# Substitutions in a minibinder against an oyster death domain-containing protein

The target, from a death domain-containing protein of oysters (Ostreidae): MAGVQTTERPPTDKELLLVSKHIGADFQLLGVGLGLTNAQIEQIRMNHSFSVQTQIFQMLIAWRNKEGRQATVKKFLEAVNDSSIDVDGEELERIFQL

The starting binder, 85 residues long: DMDAEEFFEALLRIMDEMVKRARRERGRPLDEEEFREIARYFSELFQIFYDILEEDEIDEEALEEFKRRAREIIDRFFEVLRRMQ

Predicted starting complex, target first:
């Protein structure tokens, strides 16, 4: 009941902003894992060249917009795990209140 | 009250204005050293942004605190930029 609701929902803007703090330069691996193309990711890098944090947030927004209600916290965490990016999983769980 | 997306947009506007002003003061595109310097101050702006974002709500007082701390960072950047000539 409660567990399904906490991960079977899209992440909020605030949650995506907070997780962006903890994702590093290897974020392209996550973006591909979330189903974005390399071309989409490169466009985001070009549009936000001054800020890796902005690139990461905009990438996550693009994913959520693309998948709508199917862009769930559960799917995000699965993609993080599958992409093997360097990230502190305990911090992500804290942000999503798991 | 301001939601997280509106707050992030405010941060982006500040960062954009810093770049535009820096270019005007230099009279030319920024060089690599200047890019590294402004990136360092962008990191400081992001730190205060995240400090405030982690609060439960972004009310008028939180936004005023952000603007005050951001102003201090911006002023320090431009003092440094002028010395890099």
């Amino acid at each position: 009941m409660a567990g399904v609701q906490t991960t079977e929902r899209p992440p909020t803007d605030k949650e995506l902003l907070l997780v962006s703090k903890h994702i590093g330069a290897d974020f392209q691996l996550l973006g591909v894992g979330l189903g974005l193309t390399n071309a989409q990711i490169e466009q985001i890098r070009m549009n936000h060249s001054f800020s890796v944090q902005t690139q990461i947030f905009q990438m996550l927004i693009a994913w959520r917009n693309k998948e709508g209600r199917q862009a769930t916290v559960k799917k995000f965490l699965e993609a993080v795990n599958d992409s093997s990016i360097d990230v502190d999983g305990e911090e992500l769980e804290r942000i999503f209140q798991l | 009250d301001m939601d997280a997306e509106e707050f992030f947009e405010a941060l982006l506007r500040i960062m954009d204005e810093m770049v535009k002003r820096a270019r005007r003061e230099r009279g030319r595109p920024l060089d690599e050293e200047e890019f590294r310097e402004i990136a360092r101050y962008f990191s400081e702006l992001f730190q205060i942004f995240y400090d405030i974002l982690e609060e439960d709500e972004i009310d008028e007082e939180a936004l005023e605190e952000f603007k005050r701390r951001a102003r201090e960072i911006i002023d320090r950047f431009f003092e440094v930029l002028r010395r890099m000539q």

The site is mostly helical. One stretch of the target presents Leu17 and Leu18 among the charged Asp13, Lys14 and Lys21. Another presents Gln53, Thr54, Phe57 and Gln58, just after a loop carrying Phe50. The binder covers both with its first two helices and gathers Val19, Phe35, Ile38 and Phe42 around that loop phenylalanine.

All structures and binding effects here are computed, and only experiments could confirm them. Each mutant is made from and compared with the reference, the best design so far.

1. If only gains in binding are worth keeping, does the combination of M15I, R23Y, F42V and L53T qualify? It doesn't; predicted binding drops sharply. In the reference, binder Leu53 in helix 2 rests against target Lys14, Leu17 and Leu18, and binder Phe42 against target Phe50, while Met15 and Arg23 in binder helix 1 make little or no contact. The mutant cannot be placed reliably on the target. Shrinking two hydrophobic side chains is a plausible cause, but no substitution is isolated.

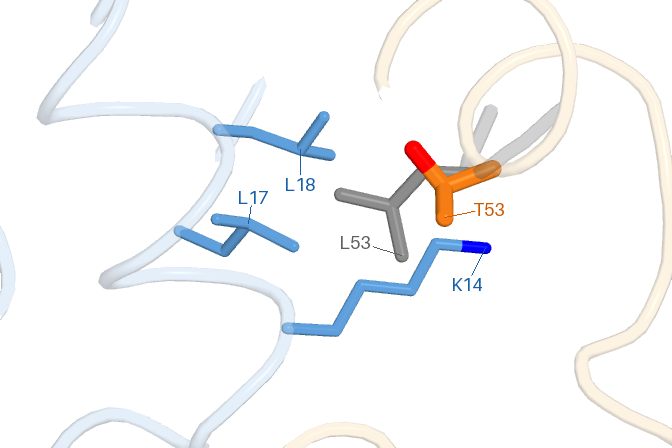
L53T, with the old side chain in gray, the new one in orange, and target Lys14, Leu17 and Leu18 in blue. Here and below, any dashes link polar atoms that lie close in one sampled model; some don't hold up in repeat predictions, and the text doesn't count them.

2. Would Y50N help or hurt the interaction with the target? Hurt, and badly, by prediction. Binder Tyr50, in helix 2, lies against target Leu18 and Lys21 and hydrogen-bonds to the backbone of target Leu17. With asparagine, no dependable complex emerges. It can form hydrogen bonds, but is probably too short to cover the same surface.

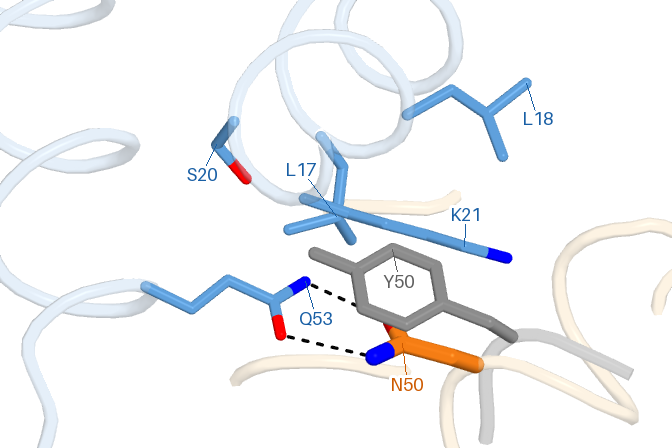
Y50N beside target Leu17, Leu18 and Lys21.

3. Does Y50F weaken the interaction between binder and target? Yes, the modelled interaction weakens. The ring still meets target Leu18 and Lys21 and also leans on Leu17, but the backbone hydrogen bond goes with the hydroxyl. This suggests that the ring maintains the fit and the hydroxyl adds to it in this design.

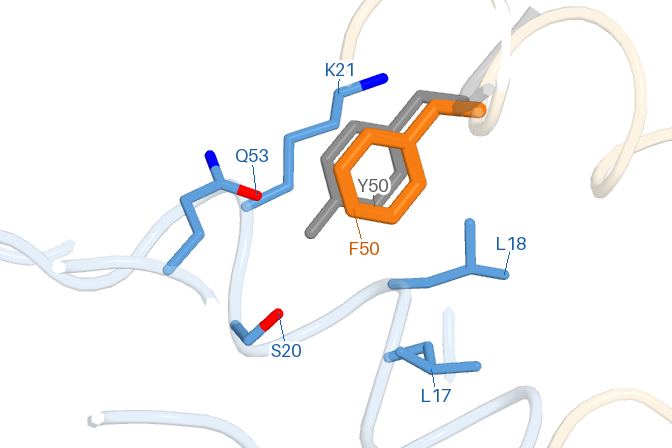
Y50F beside target Leu17, Leu18 and Lys21.

4. Does Y50H earn a place by improving binding? It doesn't; computed binding falls steeply. The mutant has no well-defined position on the target, so its contacts are unknown. Histidine's smaller, more polar ring may be a poor replacement for tyrosine next to the target's leucines.

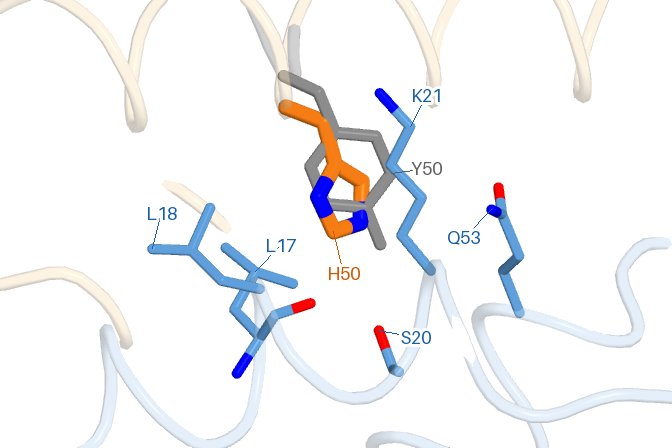
Y50H beside target Leu17, Leu18 and Lys21.

5. Would F8H, F35H, F42Y and L53E together help or hurt? They are predicted to hurt greatly. In the reference, Phe8 in binder helix 1 touches target Leu17, Thr54 and Phe57, binder Phe35 and Phe42 meet target Phe50, and binder Leu53 covers the target's leucine pair. All four become more polar, and no reliable complex results. Lost hydrophobic contact is a likely reason, though the blame cannot be divided.

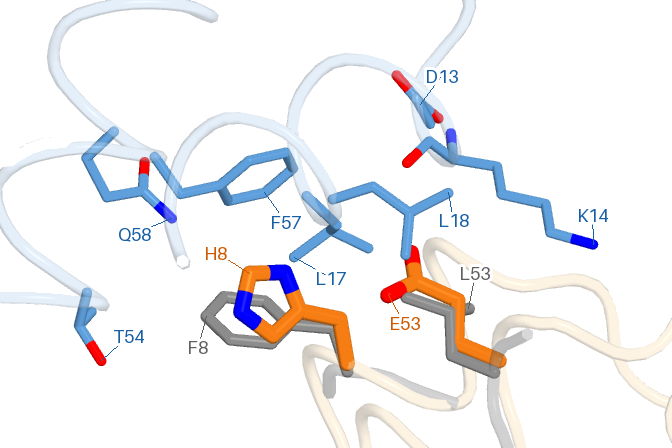
F8H and L53E laid onto the earlier design's pose, near target Lys14, Leu17, Leu18, Thr54 and Phe57.

6. Does F35R weaken the interaction? No, the predicted interaction tightens greatly, and this mutant becomes the reference. Arg35, in binder helix 2, keeps the contact with target Phe50 and adds a hydrogen bond to target Ser49. A long chain with a polar tip may suit this spot better than a phenyl ring. Elsewhere, binder Phe46 leaves target Ser51, and binder Tyr50 loses its hydrogen bond to target Leu17 and its contact with Leu18, so those interactions appear dispensable here.

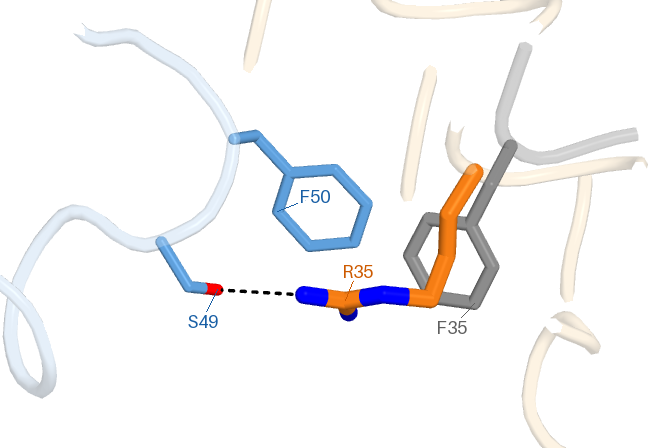
F35R beside target Ser49 and Phe50.

7. With room only for improvements, does D56P qualify? It doesn't; expected binding goes far down. Asp56, in a binder loop, only grazes target Lys14, and proline makes no lasting contact. Binder Arg35 loses its bond to target Ser49, while binder Tyr50 leaves target Gln53 and regains its bond to target Leu17. Proline's restricted backbone may distort the loop and shift the adjoining helix.

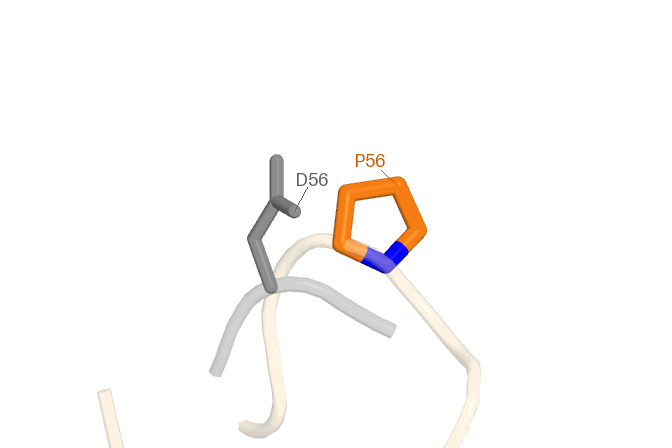
D56P, with no target residue close enough to be drawn.

8. Would R23G, R35K, F46V and E54Q help or hurt as a set? Hurt, severely, in the prediction. In the reference, binder Arg23 and Arg35 lie by the target's Phe50 loop, binder Phe46 meets target Gln53, and binder Glu54 touches target Leu18 and forms a salt bridge with Lys21. The mutant's placement is uncertain. A lost charge, reduced packing or a helix loosened by glycine could each contribute.

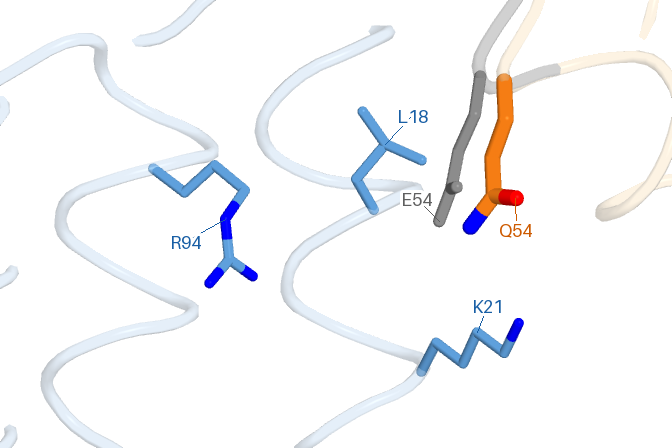
E54Q beside target Leu18, Lys21 and Arg94.

9. Does R35P weaken the interaction? No, the modelled interaction is essentially unaffected, and the reference keeps arginine. Proline still touches target Phe50 but makes no hydrogen bond to target Ser49. That bond alone is therefore unlikely to explain the gain from F35R, which may owe more to removing phenylalanine.

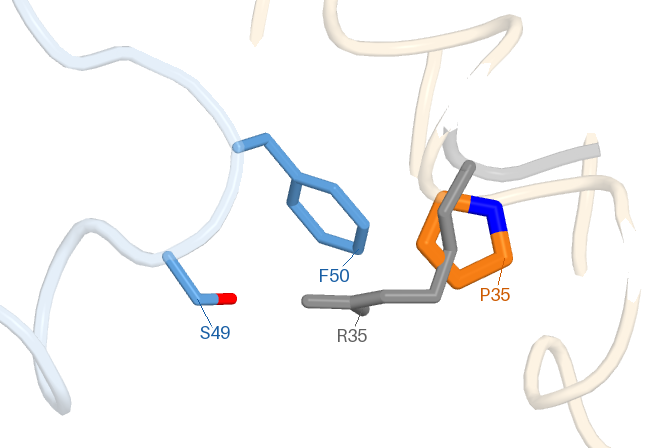
R35P beside target Ser49 and Phe50.

10. Does E54R qualify as an improvement? It doesn't; predicted binding is much weaker. At the end of binder helix 2, glutamate's contacts with target Leu18 and Lys21 give way to a salt bridge with target Glu91. Binder Tyr50 shifts from target Gln53 toward Leu17 and Leu18, and binder Arg35 loses its hydrogen bond. The new pairing apparently cannot make up for putting a positive charge near target Lys21.

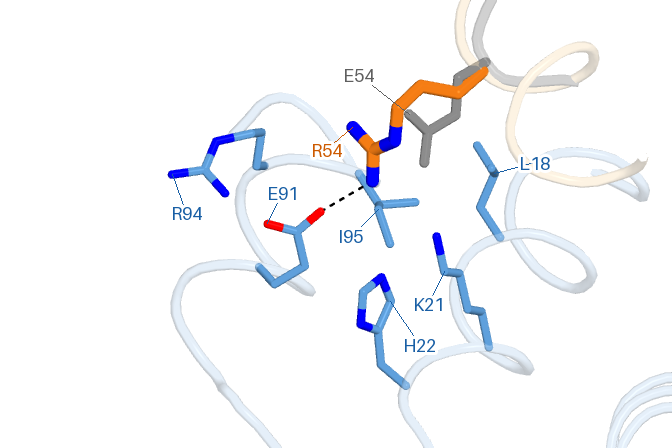
E54R among target Leu18, Lys21, Glu91 and Arg94.

11. Would L12E help or hurt? Help, by prediction, and it joins the reference. Leu12, in binder helix 1, only brushes target Thr54 at this stage, and glutamate lightly touches both Thr54 and Gln58. These faint contacts do not explain the gain, although a polar side chain may suit such polar neighbours.

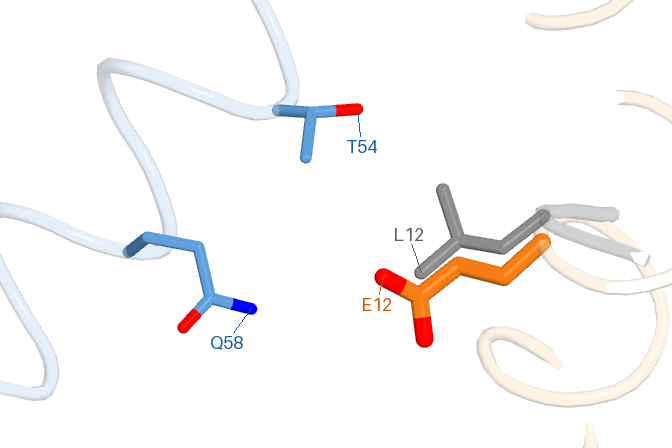
L12E beside target Thr54 and Gln58.

12. Does Y50S weaken the interaction? Yes, it weakens the computed interaction. Binder Tyr50 now rests on target Lys21 and Gln53, whereas serine scarcely reaches target Leu18 and Lys21. That lysine switches its salt bridge from binder Glu54 to Asp51 and gains contact with binder Phe46, while binder Arg35 loses its hydrogen bond. The rearrangement seems not to replace the missing ring fully.

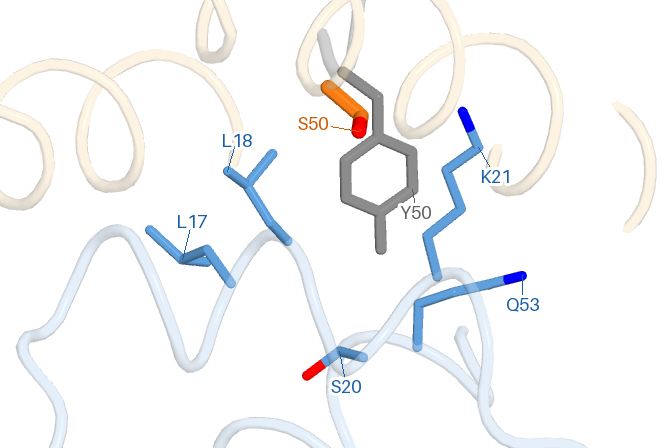
Y50S beside target Leu18, Lys21 and Gln53.

13. If only tighter binding counts, does V19A qualify? It doesn't; predicted binding is flat, so valine stays. The shorter side chain in binder helix 1 nearly loses touch with target Phe50, and binder Arg35 again releases target Ser49. The other binder residues around that phenylalanine probably provide enough contact.

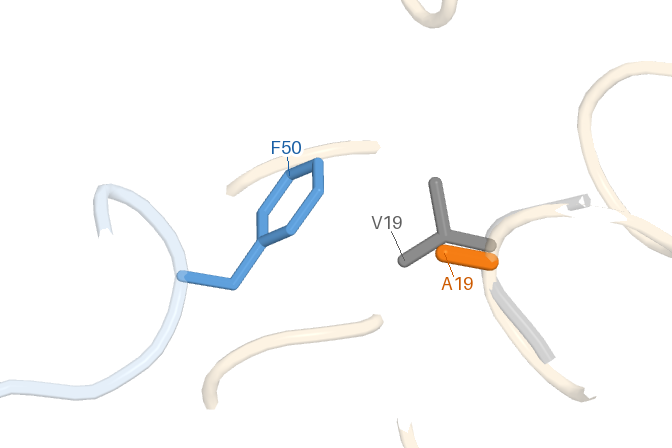
V19A beside target Phe50.

14. Would E5L help or hurt? It is expected to help, and it is carried forward. Glu5, in binder helix 1, sits close to the similarly negative target Asp13. Leucine removes that charge and settles against target Phe57. Relief of repulsion and added hydrophobic contact may both contribute.

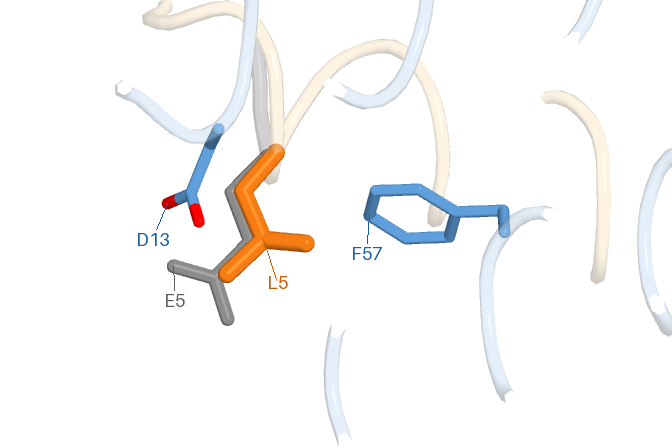
E5L beside target Asp13 and Phe57.

15. Do A4P, F8Y, E12Q and A39S together weaken the interaction? No, the modelled interaction tightens, and all four enter the reference. In binder helix 1, Pro4 touches target Lys14 as alanine does. Binder Tyr8 keeps the ring contacts with target Leu17 and Phe57 and adds a hydrogen bond to Gln58. Faint contacts also become hydrogen bonds, from binder Gln12 to target Thr54 and from Ser39, in binder helix 2, to the backbone of target Phe50. Adding polar bonds while preserving packing plausibly explains the gain, but no single substitution can be credited.

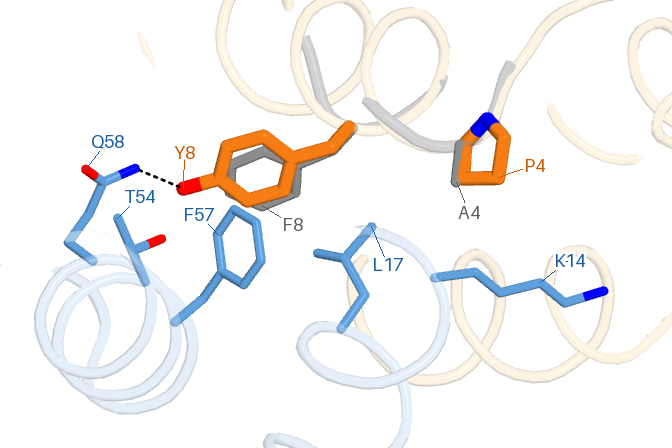
F8Y and A4P near target Lys14, Leu17, Phe57 and Gln58.

16. Does Q12L earn a place by raising affinity? It doesn't; predicted affinity falls a long way. Leucine still lies against target Thr54 but cannot hydrogen-bond to it. Binder Pro4 loses target Lys14, and binder Tyr8 loses target Leu17 and Gln58, although binder Phe46 and Tyr50 gain contacts with the target's leucines. Together with L12E, this suggests that a polar residue here helps seat helix 1.

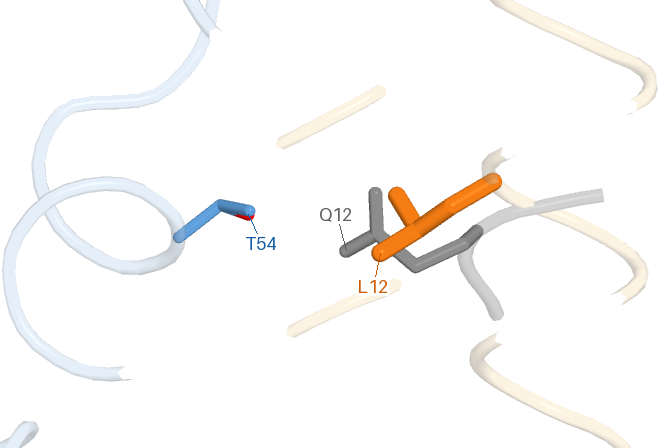
Q12L beside target Thr54.

The best design is mutant 15, which carries A4P, E5L, F8Y, L12Q, F35R and A39S and is predicted to bind far better than the start, with a confidently modelled interface.

Its sequence: DMDPLEFYEALQRIMDEMVKRARRERGRPLDEEERREISRYFSELFQIFYDILEEDEIDEEALEEFKRRAREIIDRFFEVLRRMQ

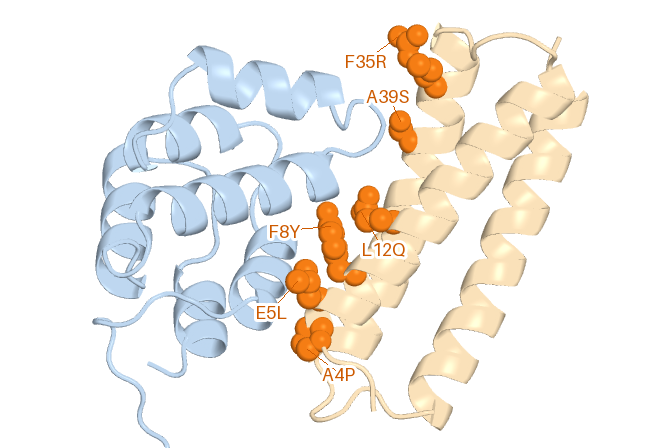
The whole final complex, with the target in pale blue, the binder in pale orange and side chains that differ from the start as orange spheres.

The predictions favor hydrophobic cover for target Leu17, Leu18 and Phe57, supplied by binder Leu5, Tyr8, Phe49 and Leu53. Near target Lys21, they favor tyrosine at binder position 50 and glutamate at 54, which in the final design also pairs with target Arg94. The backbone of binder Leu53 and Glu55 holds target Lys14. Facing target Thr54, binder position 12 does better with a polar side chain.

Target Phe50 is surrounded by binder Val19, Arg35, Ile38 and Phe42, with Ser39 bonding to its backbone. Here the binder tolerates alanine at 19, and arginine or proline at 35 is preferred to phenylalanine.

In the binder, the predictions argue against a negative charge at 5, leucine at 12, small or more polar replacements at 50, a positive charge at 54 and proline at 56. They also disfavor shrinking several hydrophobic contact residues, or making several of them much more polar, at once.